# Designing a minibinder against a Peronosporaceae polyprotein

The target was a polyprotein from Peronosporaceae, possibly a single domain of it.

Target sequence: MTPRLHEFKMDAGTAMAKHLNAFDELVVGIQKLGEPVDEARQLVVLLNSLPAEYELISSIIENAKDITLTEVKEKLLKECERL

Starting minibinder: LERLLREVRRAAREFDPEGAEEYYREAAELAREGEEAGMTRAEIAHELRKIIRAPRILGRASPGPPSPPDLALVRGRMGNFRRAIRRARRRRAQ

Co-folded model of the target and the binder:
């Protein structure tokens, strides 16, 4: 059975670094089953996993030109420190 | 919420023109059900923004007919909203 990516969600009180590690493990696990997860789907899953306090940064990331997932993760870690 | 529903419709048309009107109608129904269930406008807006984001990002990344994995991801967002509505109803039921 393929895990349902759209159900991935940040638990309340979870550190961003821990959340990002859980995301990476989910993606690696799905890819090991032979299902590639392209960068666009990863971006959707990651941004939509975040609670409402990340809505502004998520909108900025969504509209950024040529941003990589590595840059996205860096921005989310910094935003967590700010919040 | 009217503006966000227009954005759902636009994003859906760009992503999957043949399914866009049904997607829009479903989002509008969920928003109404959320209000009836006692969700705040902020909670409903949060769910609608997620519903907008998926088809917008995926449609930009891959012009042309949507793939089955992309369709599944976009439709899964509706399921998430339904779960939020069920949680809100449980809160009201005490």
């Amino acid at each position: 059975m393929t895990p349902r990516l759209h159900e991935f969600k940040m638990d309340a009180g979870t550190a961003m670094a821990k959340h990002l590690n859980a995301f990476d493990e989910l993606v690696v696990g799905i890819q090991k089953l032979g299902e590639p997860v392209d960068e666009a789907r990863q971006l959707v899953v990651l941004l939509n996993s975040l609670p409402a306090e990340y809505e502004l940064i998520s909108s900025i990331i969504e509209n950024a030109k040529d941003i990589t997932l590595t840059e996205v993760k860096e921005k989310l870690l910094k935003e967590c420190e700010r919040l | 919420l009217e503006r966000l529903l227009r954005e759902v419709r636009r994003a859906a048309r760009e992503f999957d023109p043949e399914g866009a009107e049904e997607y829009y109608r479903e989002a509008a129904e969920l928003a109404r059900e959320g209000e009836e269930a006692g969700m705040t406008r902020a909670e409903i807006a949060h769910e609608l923004r997620k519903i907008i984001r998926a088809p917008r990002i995926l449609g930009r990344a891959s012009p042309g007919p949507p793939s089955p994995p992309d369709l599944a991801l976009v439709r899964g967002r509706m399921g998430n909203f339904r779960r939020a509505i069920r949680r809100a109803r449980r809160r009201r039921a005490q």

All structures and binding outcomes here were computed, and none was measured.

## Contacts along helices 3 and 4

The first round paired H46F with P69S, and the modelled interface deteriorated sharply. Binder H46 had rested against target P51 and A52 and hydrogen-bonded to E55, while binder P69 lay against target R41. The variant had no reliable pose. Phenylalanine cannot make histidine's hydrogen bond, though either substitution could have been responsible.

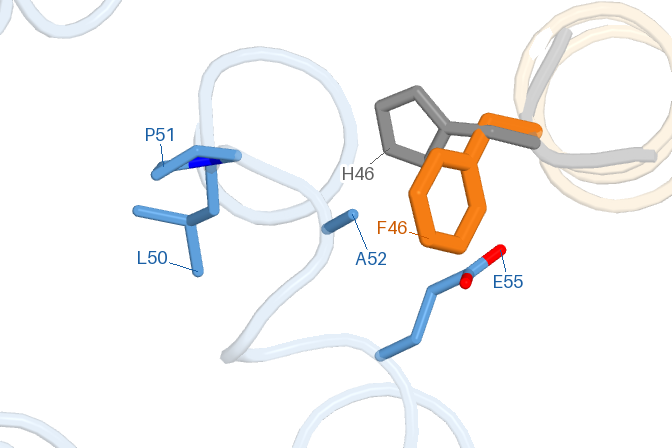
H46F laid onto the earlier pose near target L50, P51, A52 and E55, with the old side chain gray, the new one orange and target residues blue. Here and below, any dashes link polar atoms that lie close in one sampled model; a bond that most other predictions lack is treated as absent in the text.

A72T with N80Y brought a large predicted loss. On helix 4, A72 had grazed target H6, and N80 had hydrogen-bonded to its backbone. Bulkier residues may have crowded this spot, but no dependable pose emerged to show it.

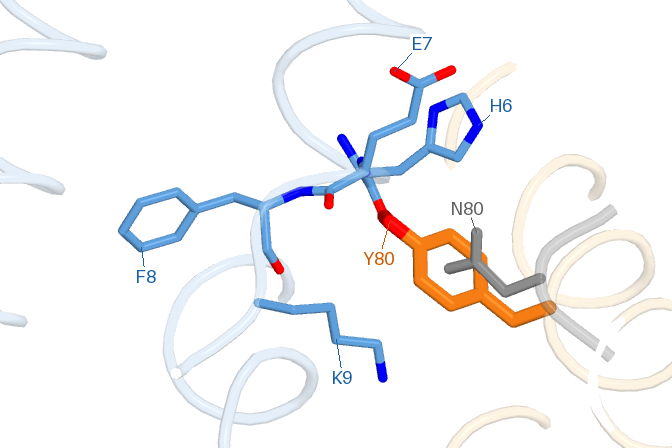
N80Y beside target H6, E7, F8 and K9.

Next came K50S and R60K, also a heavy predicted loss. Both original residues had hydrogen-bonded to the target's backbone, K50 at N48 and R60 at E62. Shorter side chains might not reach that far, although the variant's placement was too uncertain to tell.

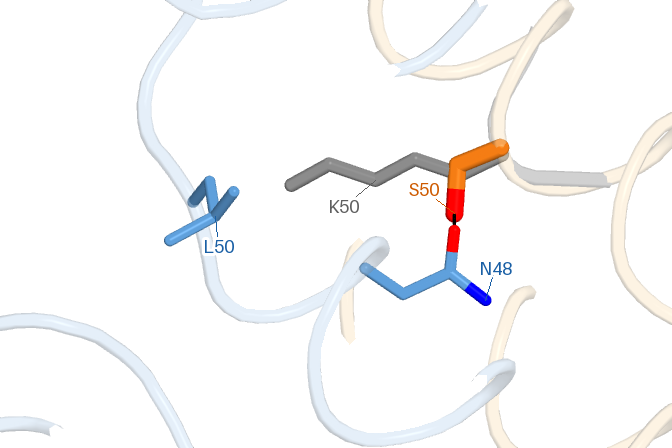
K50S near target N48 and L50.

With R53E and G76T, the modelled interface deteriorated badly, leaving no credible pose. Binder R53 had packed against target L47 and E62, hydrogen-bonded to N48 and formed a salt bridge with E62. Glutamate would face that acid with another negative charge. G76 had only brushed target H6, and threonine's share of the loss was unknown.

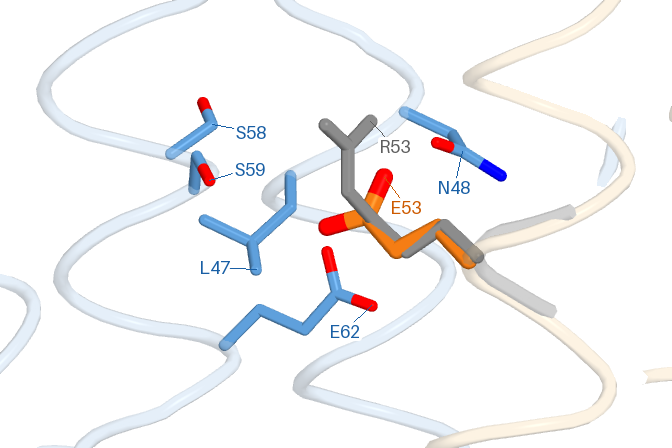
R53E laid onto the earlier pose among target L47, N48, S58, S59 and E62.

D70S alone produced a large predicted loss. The aspartate on helix 4 had formed a salt bridge with target R41, which short, neutral serine cannot do. That pairing may have helped position the starting design, since the variant could not be placed with confidence.

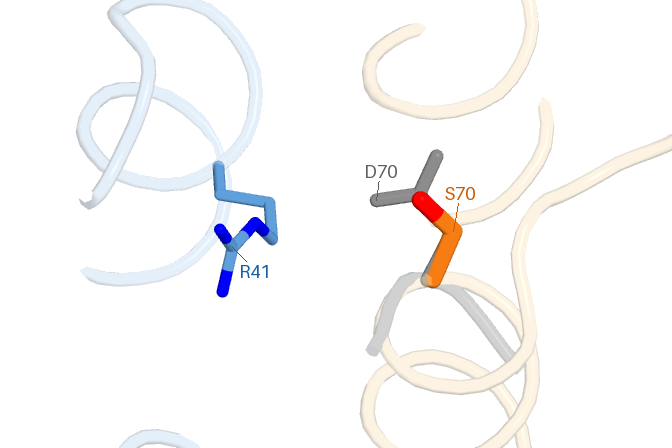
D70S laid onto the earlier pose next to target R41.

Combining L58G and N80D made the modelled interface deteriorate severely, again without a trustworthy pose. Binder L58 had covered target A40, R41 and V44, and glycine offers no side chain to pack there. N80D also put a charge where asparagine had bonded to the backbone of target H6. Either could have hurt.

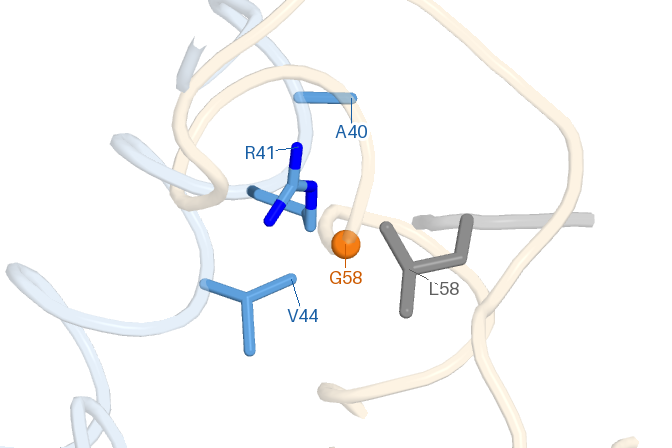
L58G laid onto the earlier pose by target A40, R41 and V44.

R53K, on its own, was a large predicted loss. Lysine kept the positive charge, yet no convincing pose remained. Arginine's broad, flat guanidinium group was probably needed to engage target N48 and E62 together.

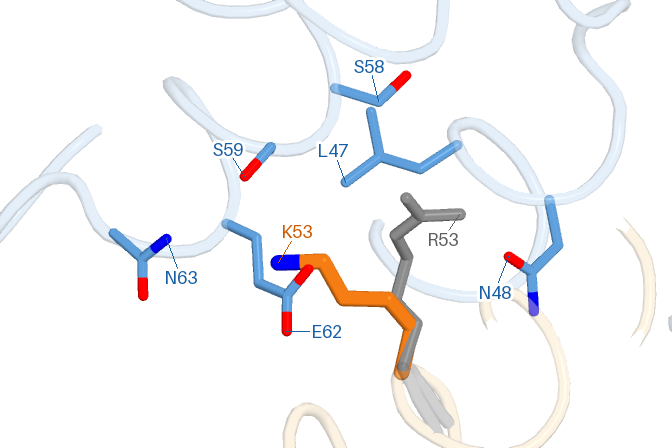
R53K laid onto the earlier pose near target L47, N48, E62 and N63.

The modelled interface deteriorated with G76Y and R77K. The new tyrosine packed against target H6 and hydrogen-bonded to E7. K77 still touched target N48 but lacked arginine's bond to the H6 backbone, and binder K50 lost its bond to the N48 backbone. Added contacts did not ensure a gain, and the starting design remained the current lead.

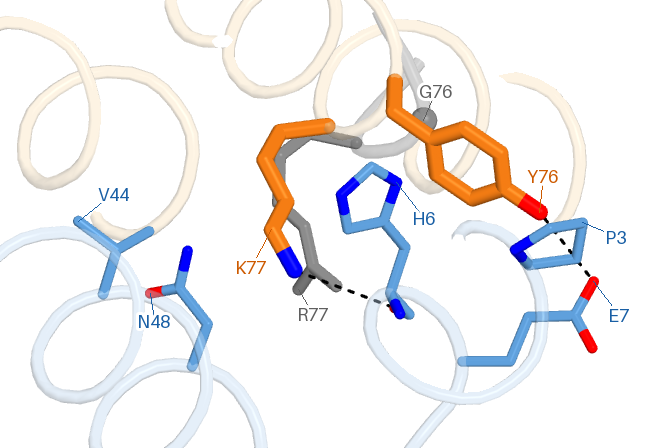
G76Y and R77K with target P3, H6, E7, V44 and N48.

## The edges of the interface

E14R and S62N together gave a predicted gain and became the current lead. Position 14, on helix 1, had no stable target contact before or after. In a binder loop, N62 now grazed target D38, and binder R56 gained packing against target E62. These small changes did not clearly explain the gain or identify which substitution mattered.

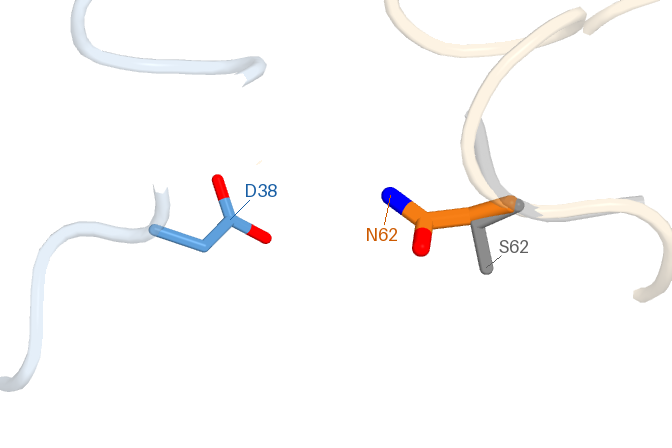
S62N near target D38.

L71R left the modelled interface essentially unchanged and was not kept. Neither side chain at this helix 4 position held a contact with the target. Binder R56 lost its new packing against target E62, apparently at little cost.

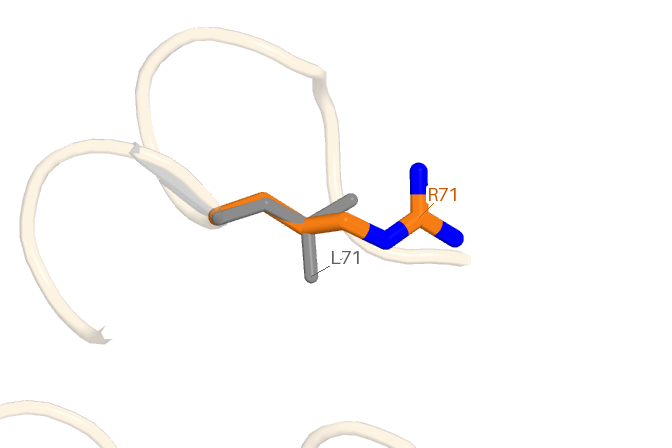
L71R, with no target residue close enough to draw.

Pairing R56T with A61T led to a predicted loss. T56 still packed against target E62, but a neutral residue could not keep arginine's salt bridge, a plausible cause. T61, like the alanine before it, only skimmed target A40. Binder D70 also stopped packing against target R41.

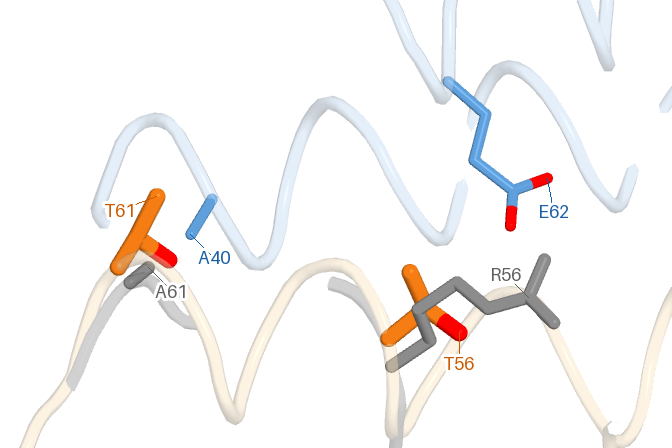
R56T and A61T near target E62 and A40.

## Around target N48 and H6

Under K50R and A61K, the modelled interface deteriorated steeply. R50 kept hydrogen bonds to the backbone of target N48 and L50, but lost the bond from its own backbone to N48 and brought positive charge near target K9. K61 packed against target A40 and bonded to the I67 backbone. Those additions did not compensate, and neither substitution could be singled out.

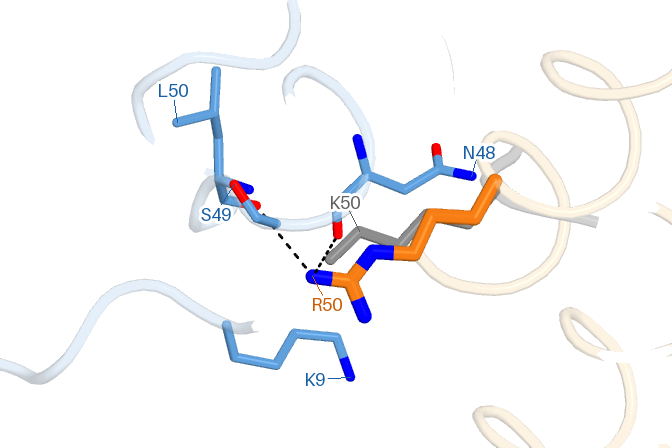
K50R among target K9, N48, S49 and L50.

K50S returned, this time with R83H, for a predicted loss. Serine scarcely reached target N48 and made none of lysine's hydrogen bonds. On helix 4, histidine gave up R83's salt bridge with target E7 and found no lasting contact. Both sites seemed to suit long, basic side chains.

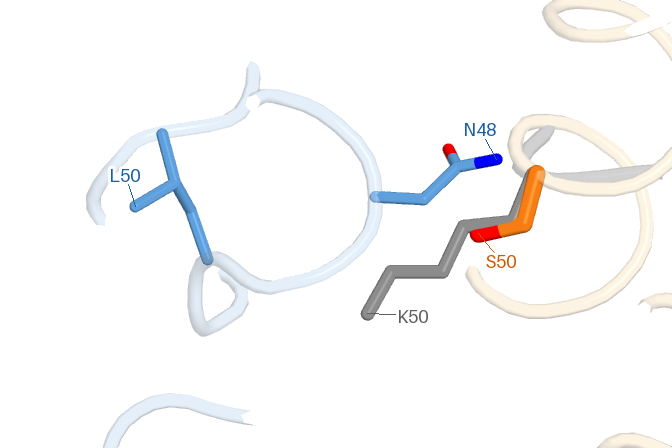
K50S beside target N48 and L50.

G76A with R83Y caused a large predicted loss. Alanine packed against target H6, but tyrosine lost the salt bridge with target E7. Binder K50 also lost its hydrogen bonds to target N48 and L50. Even a methyl group at 76 may have nudged the helices, although R83Y could equally have been the cause.

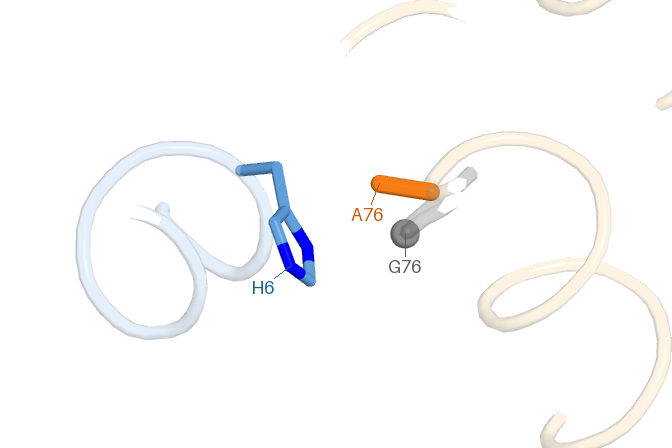
G76A next to target H6.

## The central helices

The modelled interface deteriorated markedly with R53H and P69L. H53 retained packing against target E62 but lost the salt bridge and the contacts with L47 and N48. L69 lay against target L5 instead of R41, and the pose shifted. This fitted a need for arginine at 53, though P69L may have contributed.

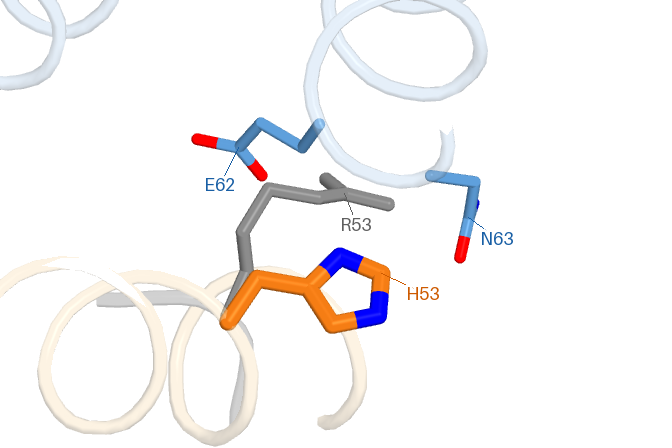
R53H near target E62 and N63, with the old binder laid onto the new pose.

P55M and G79A improved the modelled interface and joined the current lead. Neither position made steady contact with the target, before or after. Binder D70 even came near the like-charged target D38, and some contacts elsewhere disappeared, so contacts did not explain the gain. Methionine and alanine favor helices more than proline and glycine do, and may have steadied helices 3 and 4.

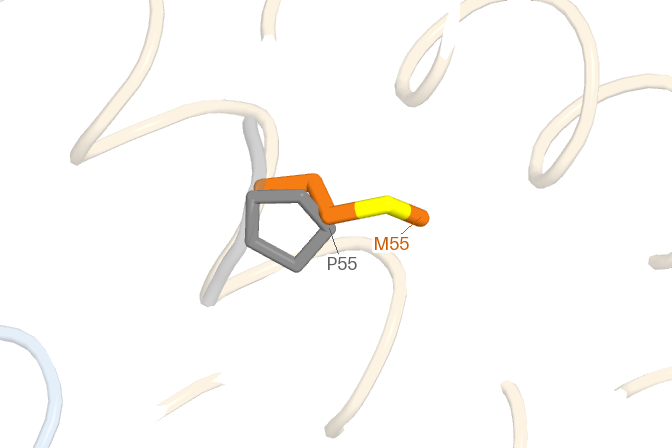
P55M, with no target residue near enough to draw.

R77T delivered a predicted gain and was carried forward. Threonine only lightly touched target H6 and N48, giving up arginine's bond to the H6 backbone, while binder K50 lost its bond to the N48 backbone. Neither bond was essential, which cast doubt on them as causes of the G76Y and R77K loss. Removing a long, positive side chain may have eased crowding or repulsion.

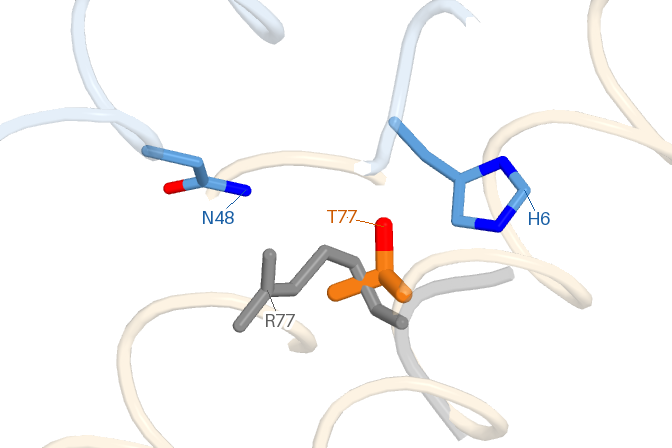
R77T near target H6 and N48.

L73N resulted in a predicted loss. Leucine on helix 4 had packed against target H6, R41, V44 and V45, whereas asparagine just grazed R41, V44 and V45. A polar amide was probably a poor match for the hydrophobic valines.

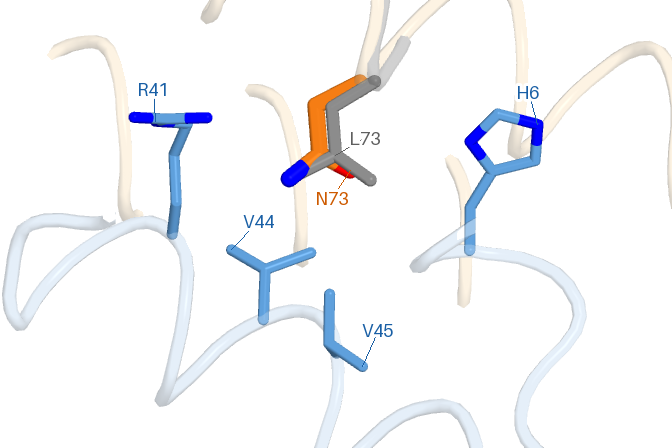
L73N facing target H6, R41, V44 and V45.

## What the target favors

The best design carried E14R, P55M, S62N, R77T and G79A. It showed a large predicted gain over the start, with a confidently modelled interface.

Final sequence: LERLLREVRRAARRFDPEGAEEYYREAAELAREGEEAGMTRAEIAHELRKIIRAMRILGRANPGPPSPPDLALVRGTMANFRRAIRRARRRRAQ

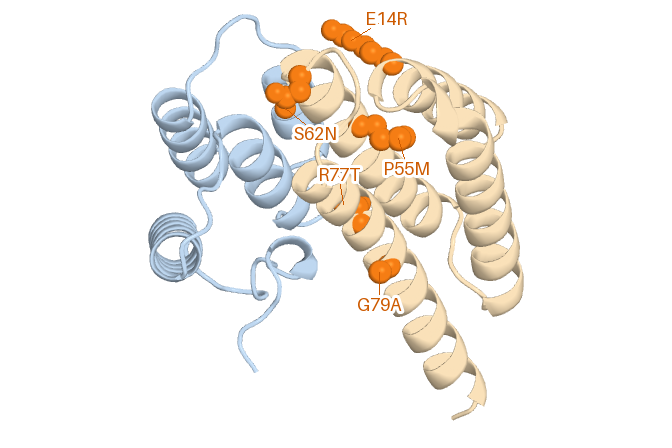
The final complex, with the target pale blue, the binder pale orange and side chains that differ from the start as orange spheres.

The predictions favored hydrophobic cover for the target patch around A40, V44 and V45, supplied by binder I57, L58 and L73. Beside it, they favored arginine at binder 53, reaching target N48 and E62, where even lysine fell short. Substitutions tested alone supported R53 and L73 directly. Aspartate at 70 also beat serine, although its salt bridge with target R41 was absent from the final model.

Paired substitutions gave weaker support for the surrounding polar contacts: binder H46 to target E55, K50 to N48, R56 and R60 to E62, N80 to H6, and R83 to E7. Every variant that replaced P69 or enlarged G76 also fared worse, always alongside another change.

Overall, the predictions favored keeping these anchors, with a small threonine at 77 and, tentatively, helix-forming residues at 55 and 79. They argued against making the hydrophobic patch polar, removing the basic residues that faced the target's glutamates, or adding bulk merely to gain contacts.